How do you grip a protein surface where acidic and basic side chains sit among leucines and tyrosines, and where loops leave backbone groups looking for hydrogen bonds? That is the problem posed by this largely helical site on a LexA family protein from Lacticaseibacillus. Our binder is an antibody Fv, and we compare a series of its variants, each against the running best. Nothing here is measured in a lab: structures and outcomes alike are computed predictions.

Here is the target: MRMLTPKQWRDRYIKILTLIDQSLDYQGCPPTLDSMGDKLHLSKSSVQVALVHMRRNGLVNWDRNAPRSLWVTEKGVSLYEEALHD

And here is the starting design: VH: QVQLVQSGAEVKKPGSSVKVSCKASGGSIKYYAVSWVRQAPGQGLEYLGYIVAGVDFTRYNQKFKGRVTITADKSTSTAYMELSSLRSEDTAVYYCARDGPSKRGSTPFGYWGQGTMVTVSS VL: DVVMTQSPLSLPVTLGQPASISCRSSQSLVDVYGKSLLYWFQQRPGQSPRRLIYKASNRDSGVPDRFSGSGSGTDFTLKISRVEAEDVGVYYCMQTLHNPPTFGQGTKLEIK

Predicted structure:
């Protein structure tokens, strides 16, 4: 298993949060795993691993019984807003 | 305070291209959409497309497919819009706009540039 | 493309009187969370557009409280409770739910 550095994980989180926010504003729904993978040049499974990691860290959540229910938590908004001011 | 400053007015001949710049100061463009909109004299607003530079993503109005190219330089916080194969009906003021603040995060078209007049005449 | 239809296109108003601008969308603007992705802009003479209202009813910071947005789905309204001289300009609605984002034709507000 290849470990990303903390900076590399933060960069990946911010990019995923950006894609979620943009899809909500311009498409009215969360992005699909495939669309995020295409934009980030990552496999679908790598995006899924990142999302599980982000959920564990309280940055995003979803309802397992509702397809495309992904949302950004208040903690995730705070991280995203912090990065926008970098 | 975020300011978007655009490049100066241009006069172009039909068939040529124009590239308009949009430089952000007091804030970043990296993780925000920077959109391009135009306004022909005495007329309304027409969307061209946007870029999110930090995720290398662009989206275009299909009306302009093949004629419009939107790019960005993250190191200078500058977005660019290039329109090719110019025609007289492309005469307009071209605006850039960046996502701006909302109650939670940001939402489209919150900050606007001053506009760039592009005149296409023979 | 989603057609955004504004009414009226010209709106002469007496100072201190209310003004109301309608915007109708050819398709629903409701996202999966029940929010309408509808925006209002003001363009004063010789100036760039300025966002007034985002997501149908949320007033931007620094926008006077005499401006309010309402509506959902396909029918939206921008209201000015008491028109002031600085309110002269053209008002546009815009949607972002359907690609491409599209604007209404504009409503020119003038003091009569």
């Amino acid at each position: 298993m290849r470990m990303l550095t903390p900076k590399q994980w933060r960069d990946r989180y911010i990019k995923i949060l950006t894609l979620i926010d943009q899809s909500l504003d311009y498409q009215g729904c969360p992005p699909t795993l495939d669309s995020m993978g295409d934009k980030l040049h990552l496999s679908k499974s790598s995006v899924q691993v990142a999302l599980v990691h982000m959920r564990r860290n309280g940055l995003v959540n979803w309802d397992r019984n509702a397809p495309r229910s992904l949302w950004v938590t208040e903690k995730g908004v705070s991280l995203y807003e912090e990065a926008l001011h970098d | 305070q975020v300011q978007l400053v655009q490049s100066g007015a241009e006069v172009k001949k039909p068939g040529s291209s124009v590239k308009v710049s949009c430089k952000a100061s007091g804030g970043s463009i990296k993780y925000y959409a920077v959109s391009w909109v135009r306004q022909a004299p005495g007329q309304g607003l027409e969307y061209l497309g946007y870029i999110v530079a930090g995720v290398d993503f662009t989206r275009y109005n299909q009306k302009f497919k093949g004629r419009v190219t939107i790019t960005a330089d993250k190191s200078t916080s500058t977005a660019y819009m290039e329109l090719s194969s110019l025609r007289s009906e492309d005469t307009a003021v071209y605006y850039c706009a960046r996502d701006g603040p909302s109650k939670r995060g940001s939402t489209p078209f919150g900050y606007w540039g001053q506009g760039t007049m592009v005149t296409v005449s023979s | 493309d989603v057609v955004m239809t504004q009414s009226p296109l010209s709106l002469p108003v007496t100072l201190g009187q209310p003004a109301s601008i309608s915007c109708r969308s050819s398709q629903s603007l409701v996202d999966v969370y029940g929010k309408s992705l509808l925006y209002w802009f003001q363009q004063r003479p010789g100036q760039s557009p300025r966002r007034l209202i985002y997501k149908a009813s949320n007033r931007d910071s620094g926008v006077p409280d005499r401006f309010s947005g309402s509506g959902s789905g396909t029918d939206f309204t921008l209201k000015i409770s008491r028109v002031e001289a600085e309110d002269v300009g053209v008002y546009y609605c815009m949607q972002t739910l359907h690609n491409p984002p599209t604007f209404g034709q504009g409503t020119k507000l003038e003091i009569k």

Binder residues carry HC or LC, for heavy or light chain, and all other residues are the target's. Numbering runs sequentially along each chain.

## Trial 1: LC Y33N

LC Y33N, in CDR-L1, is predicted to bind neither more tightly nor more loosely than the start. The tyrosine rests against the target's Leu24 and hydrogen-bonds to the Leu70 backbone, while asparagine only grazes Leu24. Those contacts seem dispensable, and we stay with the starting design.

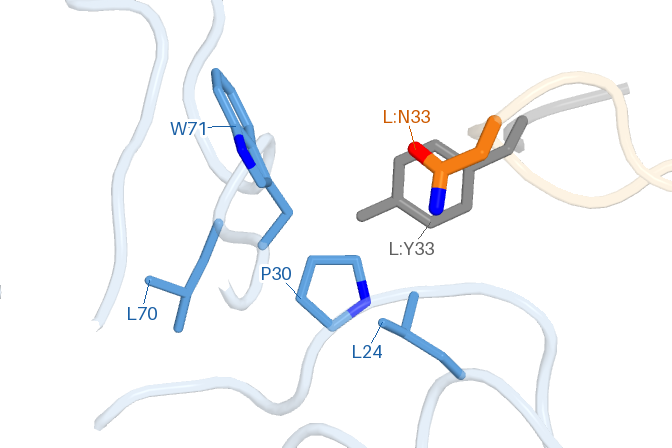
LC Y33N, with the old side chain gray, the new one orange, and target Leu24, Pro30, Leu70 and Trp71 blue. Throughout, dashed lines are the polar contacts of just the one model drawn; the description keeps to bonds found in a majority of the models.

## Trial 2: HC A33W

HC A33W, in CDR-H1, sharply lowers predicted affinity. Alanine sits against the target's Tyr26, and with tryptophan the binder cannot be placed reliably. Presumably there is no room for so large a ring. We keep alanine.

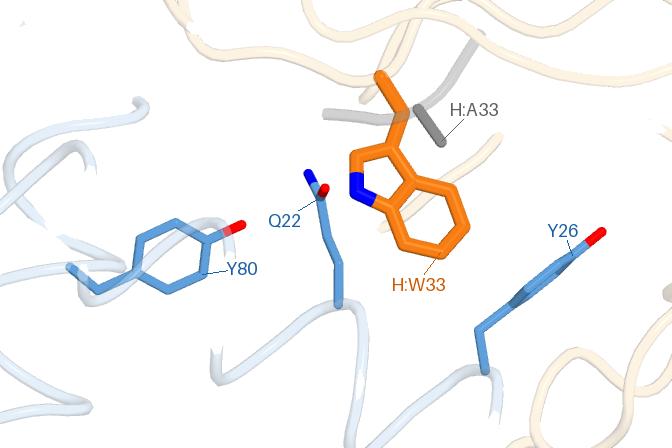
HC A33W with target Gln22, Tyr26 and Tyr80.

## Trial 3: HC Y32F

Next door, HC Y32F brings essentially no change in computed affinity. Either ring lies against the target's Leu84, which suggests that the hydroxyl adds little. Tyrosine stays.

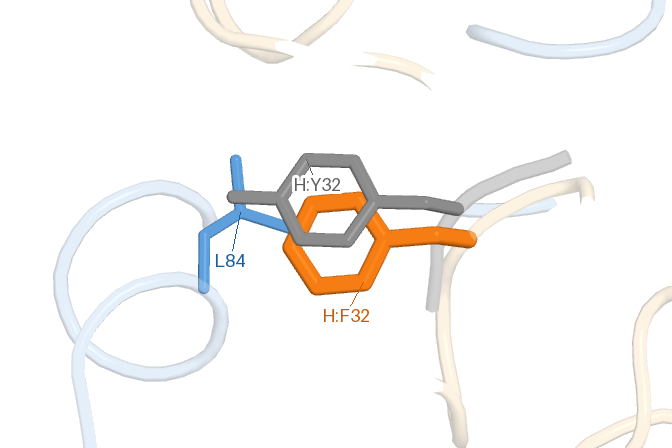
HC Y32F with target Leu84.

## Trial 4: HC P108Y

With HC P108Y, in CDR-H3, we expect a far looser binder than the running best. Tyrosine touches Asp25 and Tyr26, as proline does, but the backbone hydrogen bond from HC Gly105 to Glu81 disappears. Proline's compact, rigid ring may be shaping the loop, and it stays.

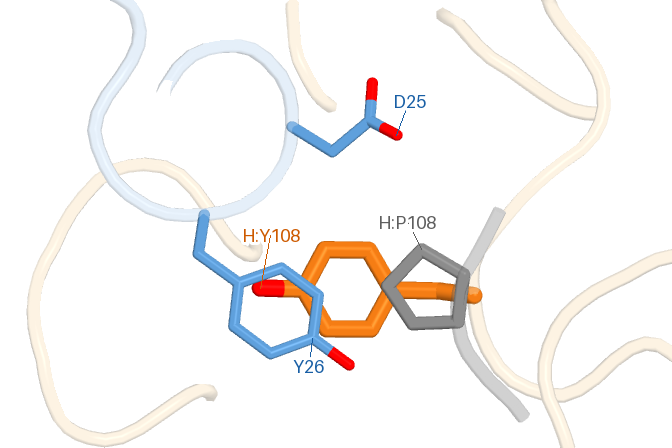
HC P108Y with target Asp25 and Tyr26.

## Trial 5: HC G54A

HC G54A, in CDR-H2, is predicted to make a tighter binder, and it becomes the running best. Both residues merely brush Lys15, and the mixed gains and losses elsewhere offer no clear explanation. Alanine restricts the backbone more than glycine does, so perhaps it steadies the loop.

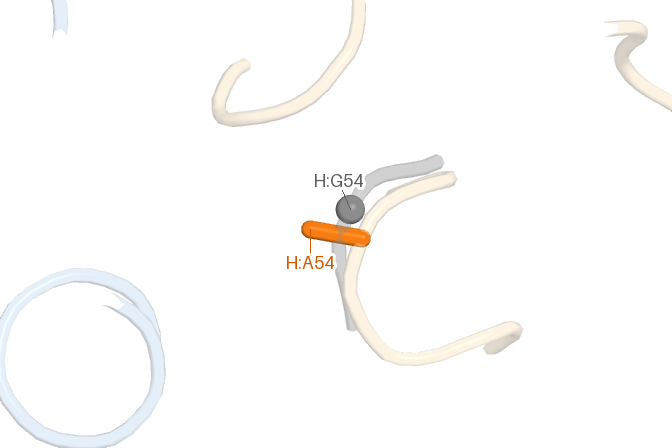
HC G54A, with no target residue near enough to draw.

## Trial 6: LC L37H

LC L37H, in CDR-L1, preserves predicted affinity. Leucine hardly reaches the target, whereas histidine meets Asp25 and hydrogen-bonds to its backbone. Meanwhile, Gln22 trades HC Tyr50 for HC Asp99 as a partner. So an added hydrogen bond need not improve a design, and we keep leucine.

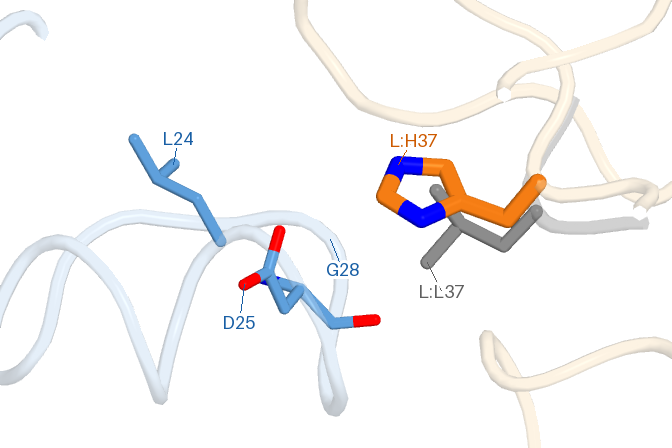
LC L37H with target Leu24, Asp25 and Gly28.

## Trial 7: LC Y33R

For LC Y33R, computed affinity is about the same. Arginine still lies against Leu24, but gives up tyrosine's contact with Pro30 and its bond to the Leu70 backbone. Since asparagine is also tolerated, this position looks permissive. The running best stands.

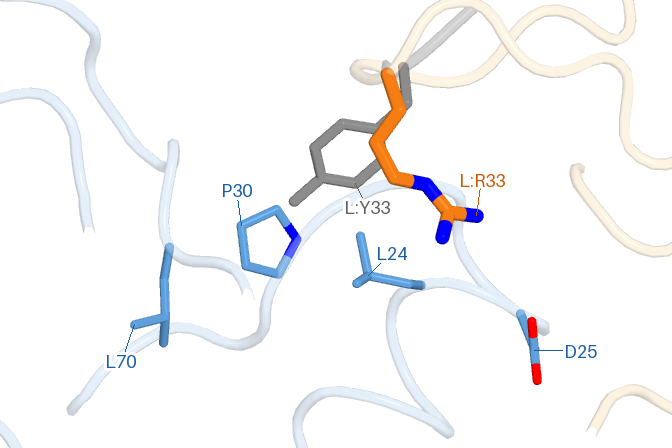
LC Y33R with target Leu24, Asp25, Pro30 and Leu70.

## Trial 8: HC F57D

With HC F57D, in CDR-H2, we expect tighter binding, and we carry the mutation forward. Phenylalanine leans on the target's Lys39; aspartate keeps that contact and adds a salt bridge. A polar partner plausibly suits the lysine's charged tip better than a hydrophobic ring does. Farther off, HC Arg104 picks up a salt bridge to Glu74 and contact with Val77, which may contribute.

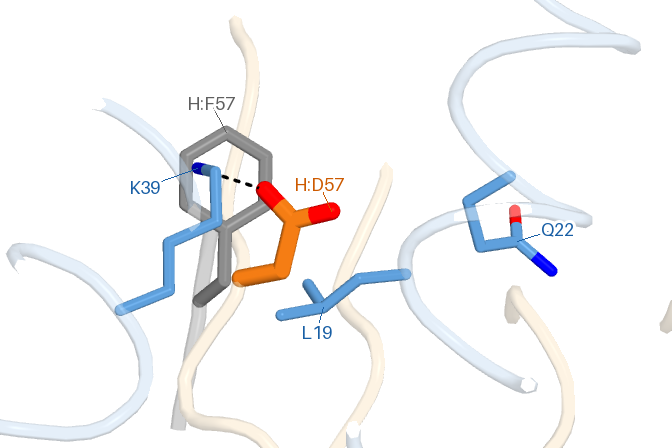
HC F57D with target Leu19, Gln22 and Lys39.

## Trial 9: HC G105R

HC G105R, in CDR-H3, is predicted to neither tighten nor loosen binding. In the running best, the glycine backbone hydrogen-bonds to Glu81. The new arginine finds no lasting partner, but the backbone of HC Arg104 takes over that bond, possibly compensating. We keep glycine.

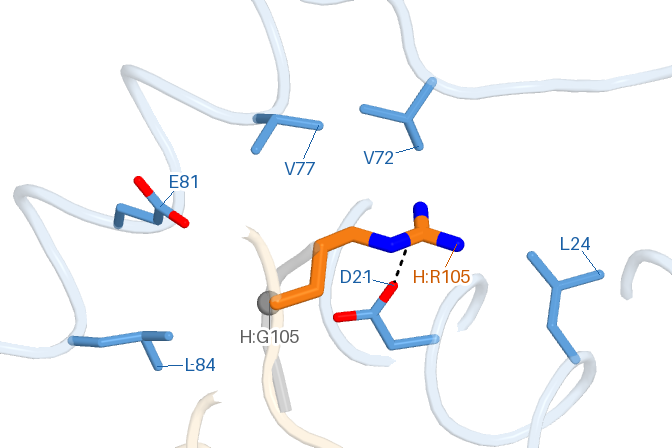
HC G105R with target Asp21, Leu24, Val72, Val77, Glu81 and Leu84.

## Trial 10: HC Y50W

HC Y50W, in CDR-H2, lowers predicted affinity. Tyrosine rests against the target's Tyr26, while tryptophan meets Gln22 instead, and HC Arg104 lets go of Glu74 and Val77. The larger ring apparently cannot fill the same place beside Tyr26, so tyrosine remains.

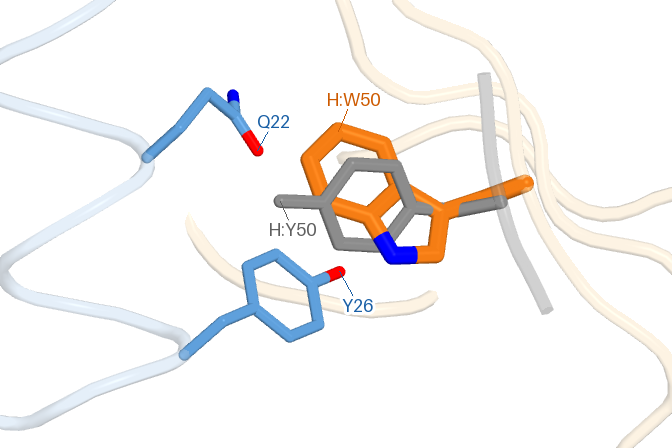
HC Y50W with target Gln22 and Tyr26.

## Trial 11: HC S106T

HC S106T, in CDR-H3, brings a gain in computed affinity and joins the running best. Serine hydrogen-bonds to Asp21. Threonine engages Asp21 through both backbone and side chain, bonds to Asp25 too, and nestles against Asp21 and Leu84. Its extra methyl group probably supplies packing while helping to orient the hydroxyl toward the carboxylates.

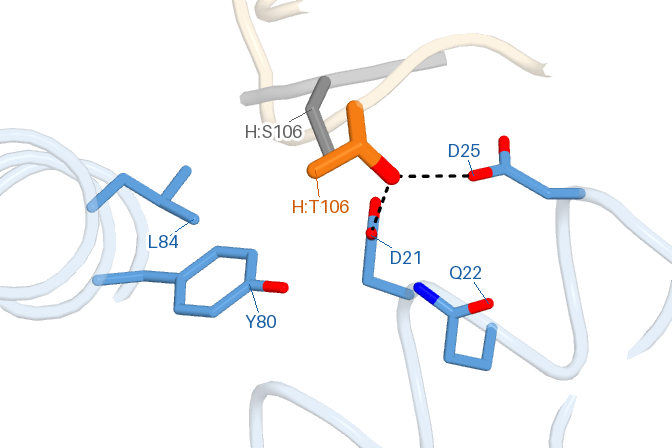
HC S106T with target Asp21, Gln22, Asp25, Tyr80 and Leu84.

## Trial 12: HC K103N

With HC K103N, in the same loop, we expect binding on par with the running best. Lysine only skims Val77 and Glu81, and asparagine makes no consistent contact. A charge that merely lies near an acid seems to be worth little here. Lysine stays.

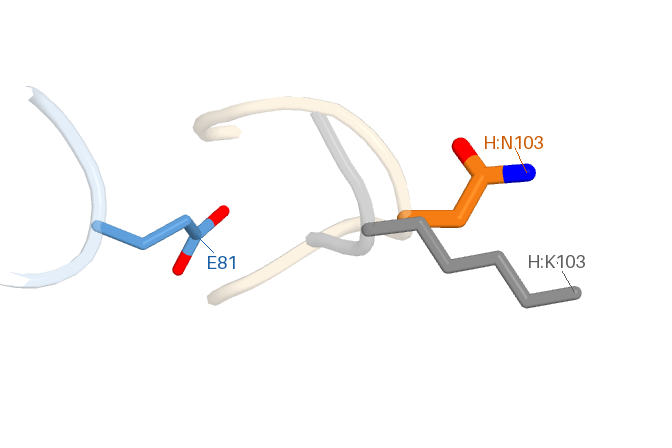
HC K103N with target Glu81.

## Trial 13: HC D57N

HC D57N is predicted to leave the binder about as tight as before. Asparagine stays against Lys39, with a hydrogen bond replacing the salt bridge. This refines our reading of HC F57D: the advantage over phenylalanine probably comes from offering the lysine a polar partner, charged or not. We continue with aspartate.

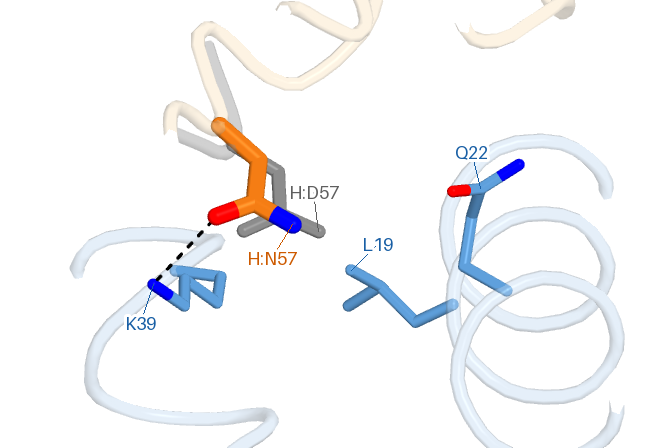
HC D57N with target Leu19, Gln22 and Lys39.

## Trial 14: LC V32L

LC V32L, in CDR-L1, maintains predicted affinity. Both residues touch Cys29 and make a backbone-to-backbone hydrogen bond with Gly28. That bond uses no side-chain atoms, which may explain the tolerance. Valine remains.

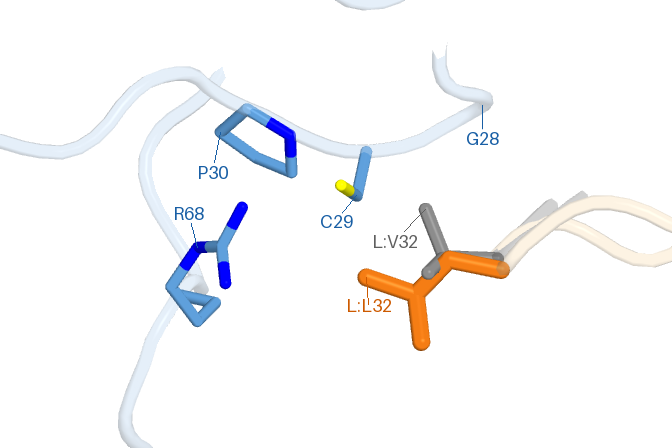
LC V32L with target Gly28, Cys29, Pro30 and Arg68.

## Trial 15: HC F109Y

HC F109Y, in CDR-H3, gives no appreciable change in computed affinity. Either ring makes only glancing contact with Tyr26, and the added hydroxyl finds no partner on the target. We keep phenylalanine.

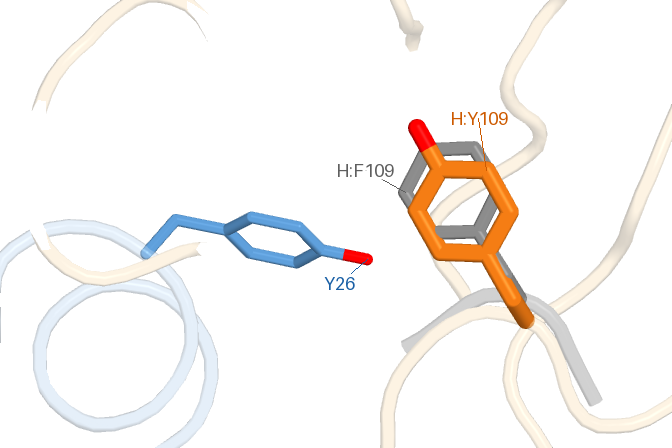
HC F109Y with target Tyr26.

## Trial 16: HC Y32H

With HC Y32H, we expect a looser binder, so tyrosine stays. Histidine still touches Leu84, but HC Asp99 loses its hold on Tyr26 and sits close to the like-charged Asp21, while HC Thr106 loses its backbone bond to Asp21. Given that phenylalanine is tolerated, a larger, less polar ring than histidine's may support this neighbouring network.

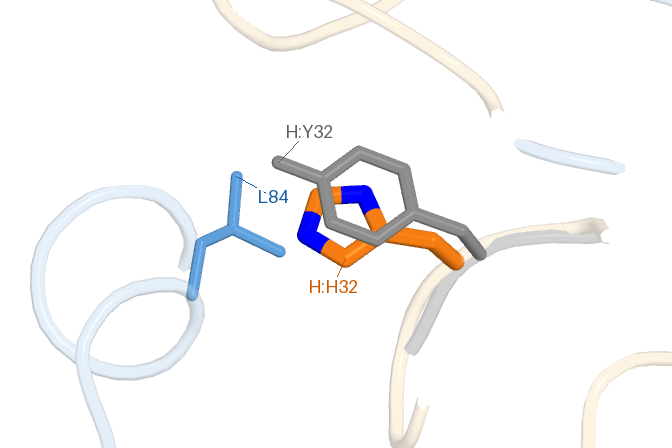
HC Y32H with target Leu84.

## The overall best

The best design is HC G54A/F57D/S106T, with the light chain unchanged. It ranks far above the start, and its interface is predicted with confidence.

Here is its sequence: VH: QVQLVQSGAEVKKPGSSVKVSCKASGGSIKYYAVSWVRQAPGQGLEYLGYIVAAVDDTRYNQKFKGRVTITADKSTSTAYMELSSLRSEDTAVYYCARDGPSKRGTTPFGYWGQGTMVTVSS VL: DVVMTQSPLSLPVTLGQPASISCRSSQSLVDVYGKSLLYWFQQRPGQSPRRLIYKASNRDSGVPDRFSGSGSGTDFTLKISRVEAEDVGVYYCMQTLHNPPTFGQGTKLEIK

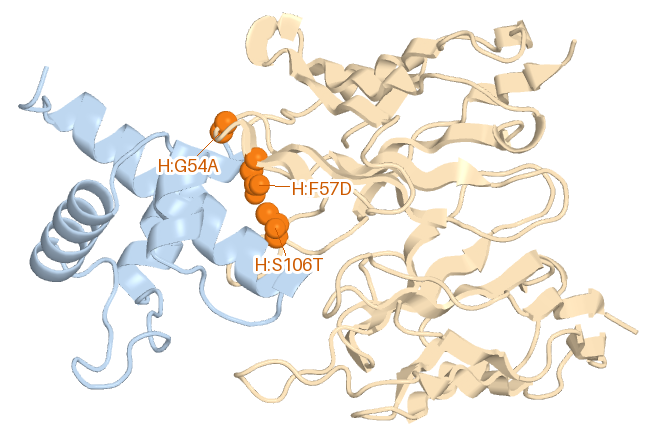
The whole final complex, with the target pale blue, the binder pale orange, and the side chains of HC G54A/F57D/S106T as orange spheres.

So what does this target want? The predictions favor a close fit around its Tyr26, built from small HC Ala33, rigid HC Pro108 and aromatic HC Tyr50. HC Asp99 and LC Thr96 also contact that ring, though no trial varies them. Beside this core, they favor threonine at HC 106, offering a hydroxyl to Asp21 and Asp25, and tyrosine or phenylalanine at HC 32, against Leu84. In CDR-H2, they favor alanine over glycine at HC 54, and aspartate or asparagine at HC 57, facing Lys39.

There appears to be latitude at LC 32, 33 and 37 and at HC 103, 105 and 109, where the mutations tried make little difference. What the predictions advise against is histidine at HC 32, tryptophan at HC 50 and, above all, a bulky aromatic at HC 33 or HC 108, right beside the target's Tyr26.